Client: My target is ClpS, the ATP-dependent Clp protease adapter protein: MKNEVNKEYTTNLEALTETGEPPLYAVVVHNDDFTPMEFVVGILEKFFFMDRQQAAQTMLEAHTNGKAACGIFSKDYAESKIVQVIEYAHTHEHPLHCSMEVA

My starting binder is this nanobody: EVQLVESGGGLVKPGGSLRLSCAASGFTLSSYVTAWFRQAPGKEREFVSAIWDNDLLFYARSVKGRFTISRDNAKNSLYLQMNSLRAEDTAVYYCAAAGSPISNLKPSVFDYWGQGTLVTVSS

Predicted structure:
């Protein structure tokens, strides 16, 4: 009976994510020192439909900030993009990491 | 022997323009990642712009929209057109080349370097 505030807080966080419009997610590419820069640019062009200049700028942002947003999508679409990117990078034996964050 | 020789540096007023050139010999420039770096007094060498063997272009945020990198394969030369120059662009500018693939734009990944050309932007 003393920790009801903690339980209510946790429940409210989950309810907030369920009560309004569905949340959108940013797909994020992470910097590493092993994936060739041209490969990352190709990923951004192929899977996120960036033109070359946009892709190059996004790659440099990842170098500068450790990560860069590639786009904002619905949950299912973001999950699908992440799987596609990680599988493609794995097939080419690169450690490129890609994740999603609530936008 | 591989050589990179920069030219075109000089004194220019803020808002002015300069065009830097880098002539390569001993290798085919278009087969390399080629780049401009700069070093201001008391600072570390920093990335300015690069062009890949497939013409992929990179610009540091501080110069994007003001500087243009280009390459002339017939002359085996790299260029940097610098417009809207600012005092903070004052530095020695270096031409550099690296074999692909590279995974970052740190100076350490570049195998060949020119001697540098001084650009001074001052009233």
């Amino acid at each position: 009976m003393k920790n009801e505030v903690n339980k209510e807080y946790t429940t409210n966080l989950e309810a907030l994510t369920e009560t309004g419009e569905p949340p959108l997610y940013a797909v994020v590419v992470h910097n590493d020192d092993f994936t060739p820069m041209e490969f990352v640019v190709g990923i951004l062009e192929k899977f996120f439909f960036m033109d070359r200049q946009q892709a190059a700028q996004t790659m440099l942002e990842a170098h500068t900030n450790g990560k860069a947003a590639c786009g904002i999508f619905s949950k299912d679409y973001a999950e699908s993009k992440i799987v596609q990117v990680i599988e493609y990078a794995h097939t080419h034996e690169h450690p490129l990491h890609c994740s999603m964050e609530v936008a | 022997e591989v050589q990179l020789v920069e030219s075109g540096g000089g004194l220019v007023k803020p808002g002015g323009s300069l065009r830097l050139s880098c002539a390569a010999s001993g290798f085919t420039l278009s087969s390399y990642v080629t780049a401009w770096f700069r070093q201001a007094p008391g600072k570390e060498r920093e990335f300015v712009s690069a062009i890949w063997d497939n013409d992929l272009l990179f610009y540091a945020r501080s110069v994007k929209g003001r500087f243009t990198i280009s390459r002339d394969n017939a002359k085996n030369s790299l260029y940097l057109q610098m417009n809207s120059l600012r005092a903070e662009d004052t530095a020695v500018y270096y031409c550099a080349a690296a074999g692909s693939p590279i995974s970052n734009l740190k100076p350490s990944v570049f195998d060949y370097w020119g001697q540098g050309t001084l650009v001074t932007v001052s009233s």

Where do they meet?

Consultant: The nanobody's CDR2 loop lies against target helices bearing Met37, Glu38 and Arg52 through Leu60. CDR3 meets the target's Phe34, Pro36 and Met37. Numbering is sequential along each chain, not an antibody scheme. All structures and binding changes here are predictions, not measurements.

Client: In the first round, binder Asn54 has a backbone hydrogen bond to target Arg52. Is Asn54Ser predicted to sacrifice binding strength?

Consultant: No, predicted strength improves, making this the running best. Ser54 hydrogen-bonds to target Glu38, which binder Leu56 now also touches. The short hydroxyl side chain probably suits that carboxylate.

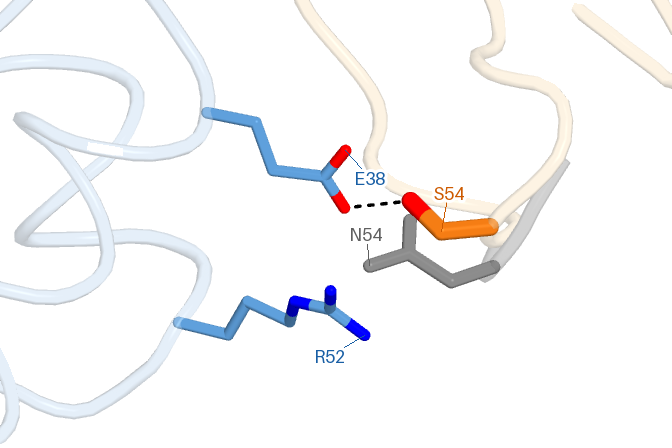
Asn54Ser beside target Glu38 and Arg52, with the old side chain gray, the new one orange and target residues blue. The close-ups each come from a single predicted structure, whose polar contacts are dashed; the discussion ignores those that don't recur across predictions.

Client: Binder Trp52 rests against target Met37 and Glu38. Should Trp52Phe make the nanobody stick better?

Consultant: Yes, it improves modelled binding and is carried forward. Phe52 keeps both contacts, while Ser54 gains hydrogen bonds to target Arg52 and Leu56 reaches target Ala56. The smaller ring may let CDR2 settle closer.

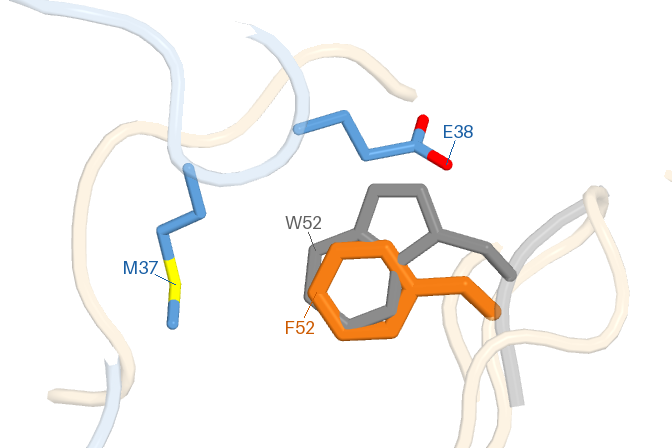
Trp52Phe beside target Met37 and Glu38.

Client: Binder Ser103 touches target Asp33 and Phe34 and hydrogen-bonds to the Phe34 and Thr35 backbone. Before I order Ser103Phe, is it predicted to hurt?

Consultant: Yes, predicted binding suffers badly, so it is dropped. No reliable pose emerges; perhaps the rigid ring fits poorly against this loop.

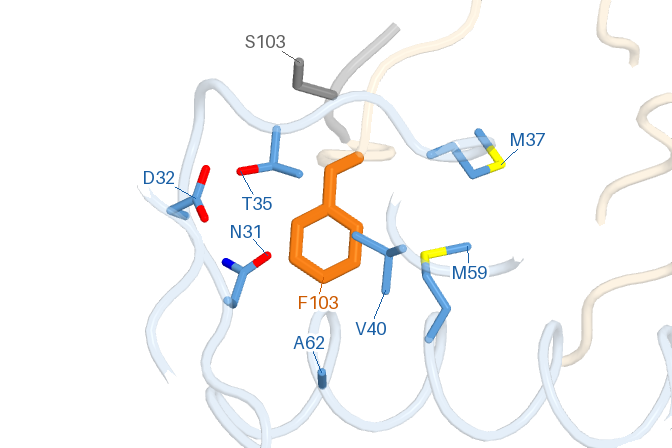
Ser103Phe with target residues including Asp32, Thr35 and Met37.

Client: Binder Lys106 forms a salt bridge with target Asp33. Relative to the running best, would Lys106Arg be expected to raise or lower binding?

Consultant: Neither, most likely, so lysine stays. Either positive side chain makes the bridge, though the binder loses hydrogen bonds from Asn104 and the Ser54 backbone.

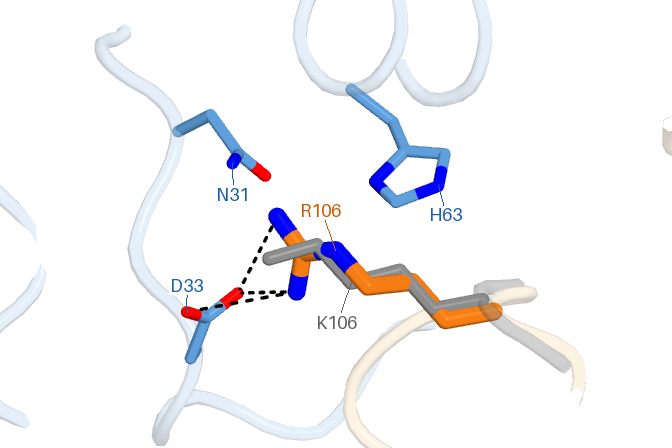
Lys106Arg near target Asn31, Asp33 and His63.

Client: Binder Ser103 and Lys106 both meet the target's Asp33 loop. Does Ser103Arg+Lys106Arg sacrifice predicted strength?

Consultant: No, computed strength is roughly preserved, and the running best stands. Arg106 keeps the bridge, while Arg103 touches target Asp33, Phe34 and Pro36 and still bonds to the Phe34 backbone. A long residue apparently fits if flexible and polar.

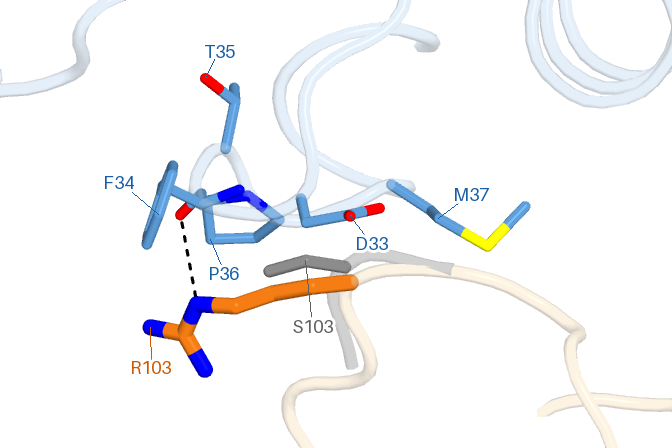
Ser103Arg along target Asp33 through Met37.

Client: Binder Asp55 has no lasting target contact. In your view, should Asp55Gly help the nanobody stick?

Consultant: No, predicted binding stays roughly where it was, so aspartate remains. Gly55 makes no lasting contact either, which probably explains this, although Ser54 loses its backbone bond to target Arg52.

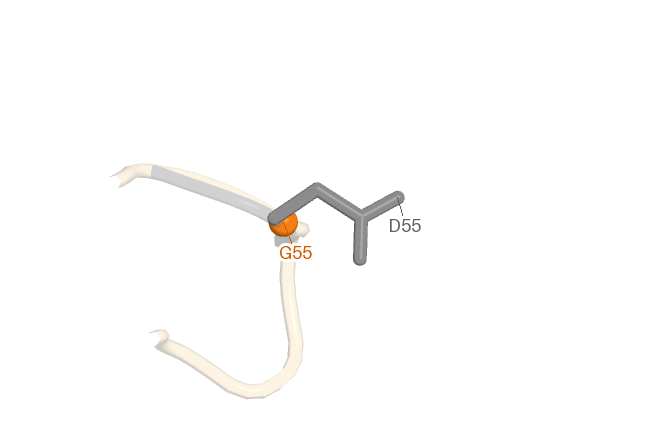
Asp55Gly, with no target residue close enough to draw.

Client: Binder Leu56 touches target Val41, Arg52 and Ala56. Binder Ile102 lies against target Met37, their backbones hydrogen-bonded. Is Leu56Tyr+Ile102Tyr expected to hurt?

Consultant: Yes, modelled binding suffers severely, and neither swap is kept. The pose is too uncertain to interpret. Either ring might crowd the interface.

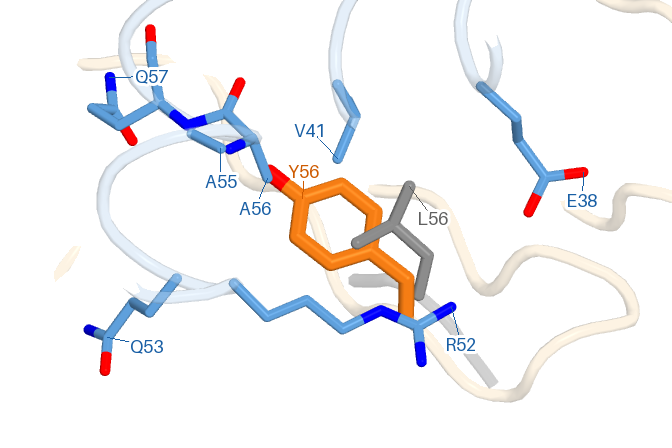
Leu56Tyr overlaid on the earlier pose, near target Val41, Arg52 and Ala56.

Client: Binder Leu57 grazes target Ala56, while Phe58 sits against target Met37, Ala56, Met59 and Leu60. Should Leu57Thr+Phe58Ile raise or lower binding?

Consultant: Raise it, by the prediction, giving a new running best. Thr57 and Ile58 only brush those same partners, and the binder loses Leu56's contact with target Val41 and those of Ser103 and Asn104 with target Asp33. The contacts don't explain the gain, and neither swap can be credited alone.

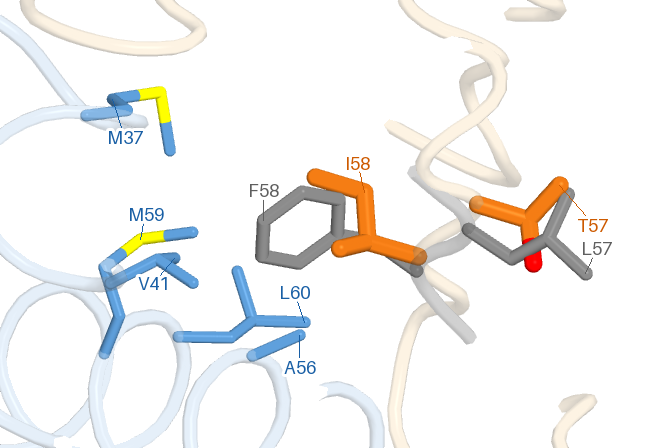
Leu57Thr+Phe58Ile near target Met37, Ala56, Met59 and Leu60.

Client: Binder Ser54 hydrogen-bonds to target Glu38 and Arg52, and Ile58 skims that hydrophobic patch. Does Ser54Gly+Ile58Ala sacrifice modelled strength?

Consultant: Yes, much predicted strength is sacrificed, so both are dropped. Gly54 offers only a backbone bond to target Arg52. Ala58 grazes target Gln57, which loses its hydrogen bond from binder Lys64. New contacts elsewhere apparently cannot compensate for the trimmed side chains.

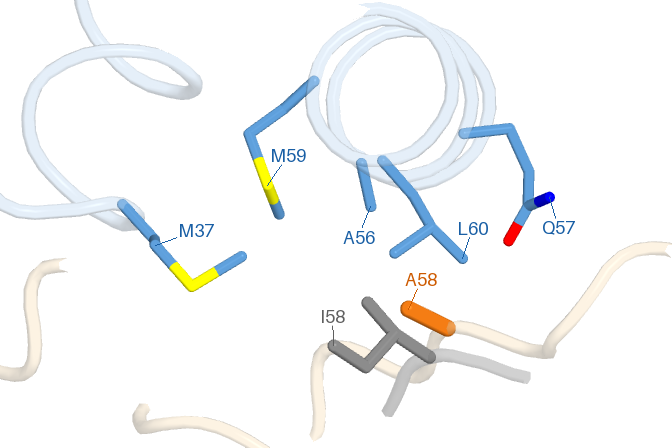
Ile58Ala near target Met37, Gln57 and Leu60.

Client: Binder Leu56 now rests on target Arg52 and Ala56, with Ile58 lightly touching the neighboring patch. Should Leu56Val+Ile58Ser make it stick better?

Consultant: No, predicted binding is far worse, and the running best stands. Val56 touches only target Ala56, Ser58 meets target Leu60, and binder Ser54 and Lys64 lose their hydrogen bonds. Less hydrophobic bulk may unsettle this face.

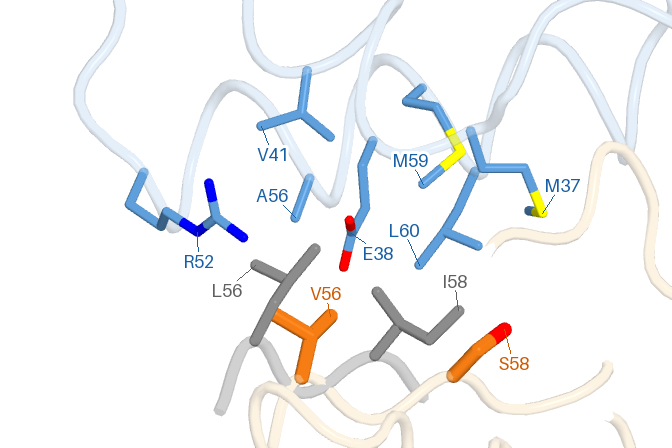
Leu56Val+Ile58Ser near target Arg52, Ala56 and Leu60.

Client: Binder Ser103 touches target Phe34 and bonds to its backbone. Before Ser103Arg alone goes on the order sheet, is it expected to hurt?

Consultant: No, it's essentially neutral in the prediction, so serine stays. Arg103 keeps that bond and spreads across target Asp33 through Pro36, but the extra contact seems to add little.

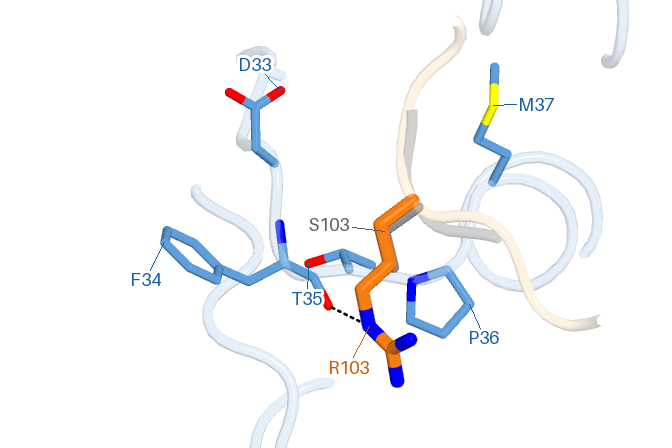
Ser103Arg beside target Asp33 through Met37.

Client: Binder Phe52 lies against target Met37 and Glu38. Would you expect Phe52Leu to raise or lower binding?

Consultant: Lower it, most likely, so phenylalanine stays. Leu52 keeps target Glu38 but loses Met37. Although neighbors gain contacts, the ring's reach to the methionine probably matters more.

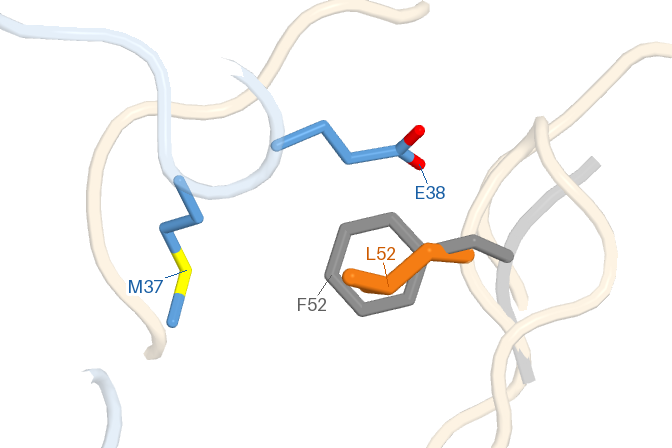
Phe52Leu beside target Met37 and Glu38.

Client: With binder Phe52 on those residues and Ser54 bonded to target Glu38 and Arg52, does Phe52Tyr+Ser54Arg sacrifice predicted strength?

Consultant: Yes, computed strength falls sharply, and the pair is dropped. Tyr52 keeps the packing and bonds to the target's Glu38 backbone, but Arg54 finds no stable partner and binder Lys64 loses target Gln57. Those losses may outweigh new backbone bonds from binder Thr57 and Tyr59.

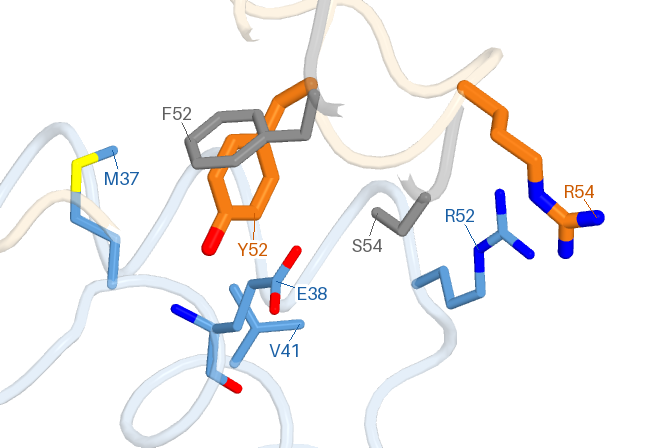
Phe52Tyr+Ser54Arg near target Met37, Glu38, Val41 and Arg52.

Client: Binder Phe52 and Leu105 both touch target Met37. Should Phe52Met+Leu105Val make it stick better?

Consultant: No, modelled binding is much worse, so neither is kept. Both retain their partners, while binder Ser103 gains a backbone bond to target His63 and Lys64 loses target Gln57. These contacts don't clearly explain so large a drop.

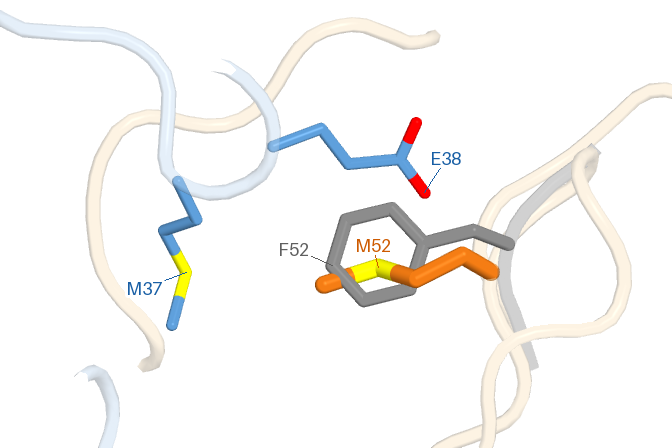
Phe52Met beside target Met37 and Glu38.

Client: Ser54Lys replaces the binder serine that bonds to target Glu38 and Arg52. Before I order it, is it predicted to hurt?

Consultant: Yes, predicted binding suffers, so serine stays. Lys54 holds no steady contact, though Leu56 regains target Val41. Lysine may be too long to pair with Glu38, or be repelled by Arg52.

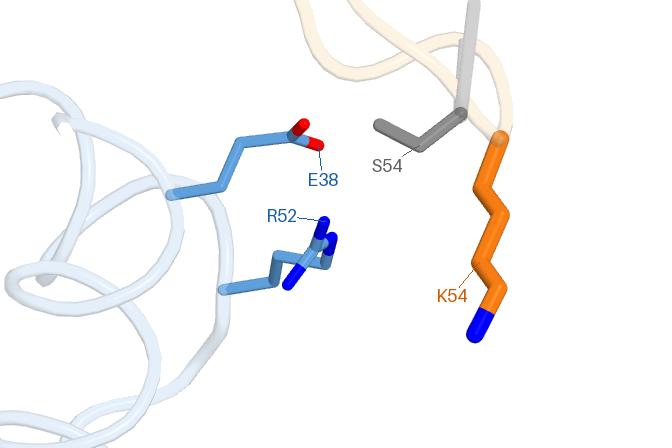
Ser54Lys beside target Glu38 and Arg52.

Client: Binder Ile102 meets target Met37 through packing and a backbone hydrogen bond. Should Ile102Arg raise or lower binding?

Consultant: Lower it, by the prediction, so isoleucine stays. Arg102 keeps the bond but loses the packing, suggesting that the hydrophobic side chain contributes too.

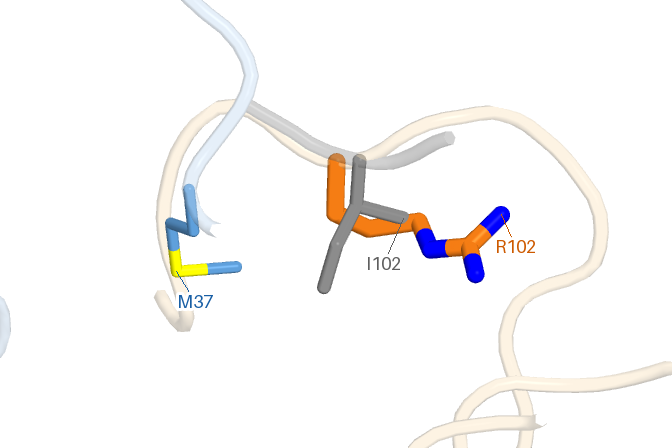
Ile102Arg beside target Met37.

Client: Binder Phe52 touches target Met37 and Glu38, and Ser103 holds target Phe34. Does Phe52Lys+Ser103Leu sacrifice modelled strength?

Consultant: Yes, the predicted loss is large, and both are dropped. There is no trustworthy pose to read. A charge beside Met37 or a lost hydrogen bond to Phe34 could be responsible.

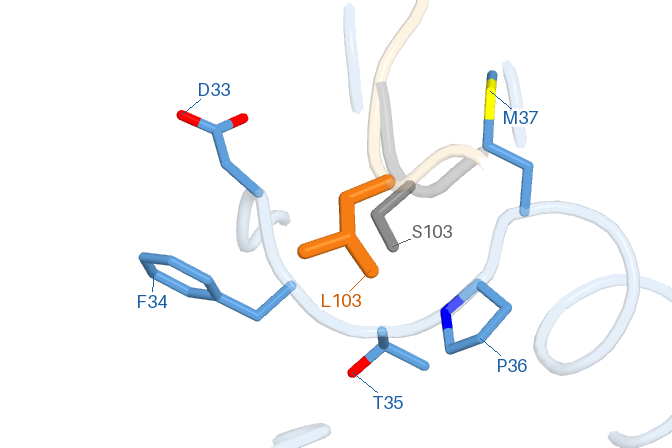
Ser103Leu overlaid on the earlier pose, along target Asp33 through Met37.

Client: Binder Leu56 rests on target Arg52 and Ala56, and Ser103 bonds to the target's Phe34 backbone. Should Leu56Gln+Ser103Thr make it stick better?

Consultant: No, predicted binding is far worse, so the running best stands. Gln56 keeps both partners. Thr103 touches target Asp33 through Thr35 but bonds to the Asp33 backbone instead, and Ser54 loses target Arg52. The rearranged hydrogen bonds may be the cost, though neither swap is isolated.

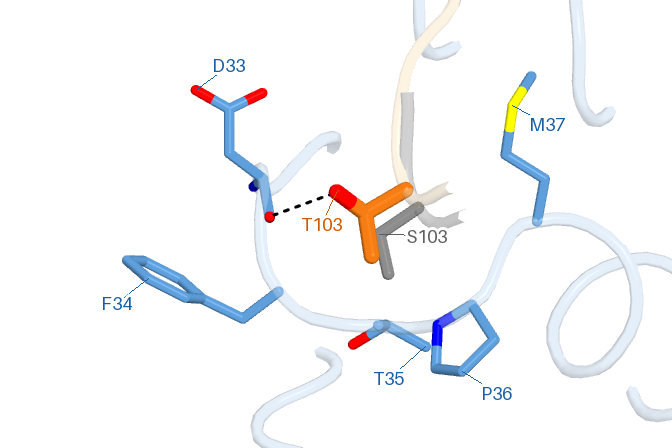
Ser103Thr along target Asp33 through Met37.

Client: Which design comes out best overall?

Consultant: The one carrying Trp52Phe+Asn54Ser+Leu57Thr+Phe58Ile, which has a confidently modelled interface and is predicted to bind far better than the start: EVQLVESGGGLVKPGGSLRLSCAASGFTLSSYVTAWFRQAPGKEREFVSAIFDSDLTIYARSVKGRFTISRDNAKNSLYLQMNSLRAEDTAVYYCAAAGSPISNLKPSVFDYWGQGTLVTVSS

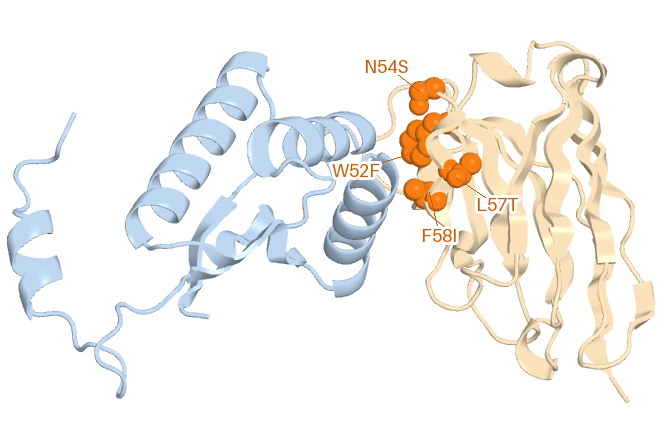
The final complex, with the target pale blue, the binder pale orange and side chains that differ from the start as orange spheres.

Client: So what does ClpS want from a binder?

Consultant: The predictions favor hydrophobic cover for target Met37, supplied by binder Phe52, Ile102 and Leu105, with phenylalanine preferred to tryptophan or leucine at 52. They favor a small hydrogen-bonding serine at 54, facing target Glu38 and Arg52. Leu56 is retained against the target helix, and Thr57 with Ile58 is favored as a pair.

In CDR3, Ile102 and Ser103 hydrogen-bond to the target backbone, and arginine is tolerated at 103. Lysine or arginine at 106 pairs with target Asp33. The framework joins in, with Phe47 on target Leu60, Arg61 paired with target Glu61 and Lys64 bonded to target Gln57.

The predictions argue against long positive side chains at 54 or 102 and phenylalanine at 103. Shrinking 58 to alanine or serine and replacing Leu56 also look risky, although that evidence comes only from paired swaps.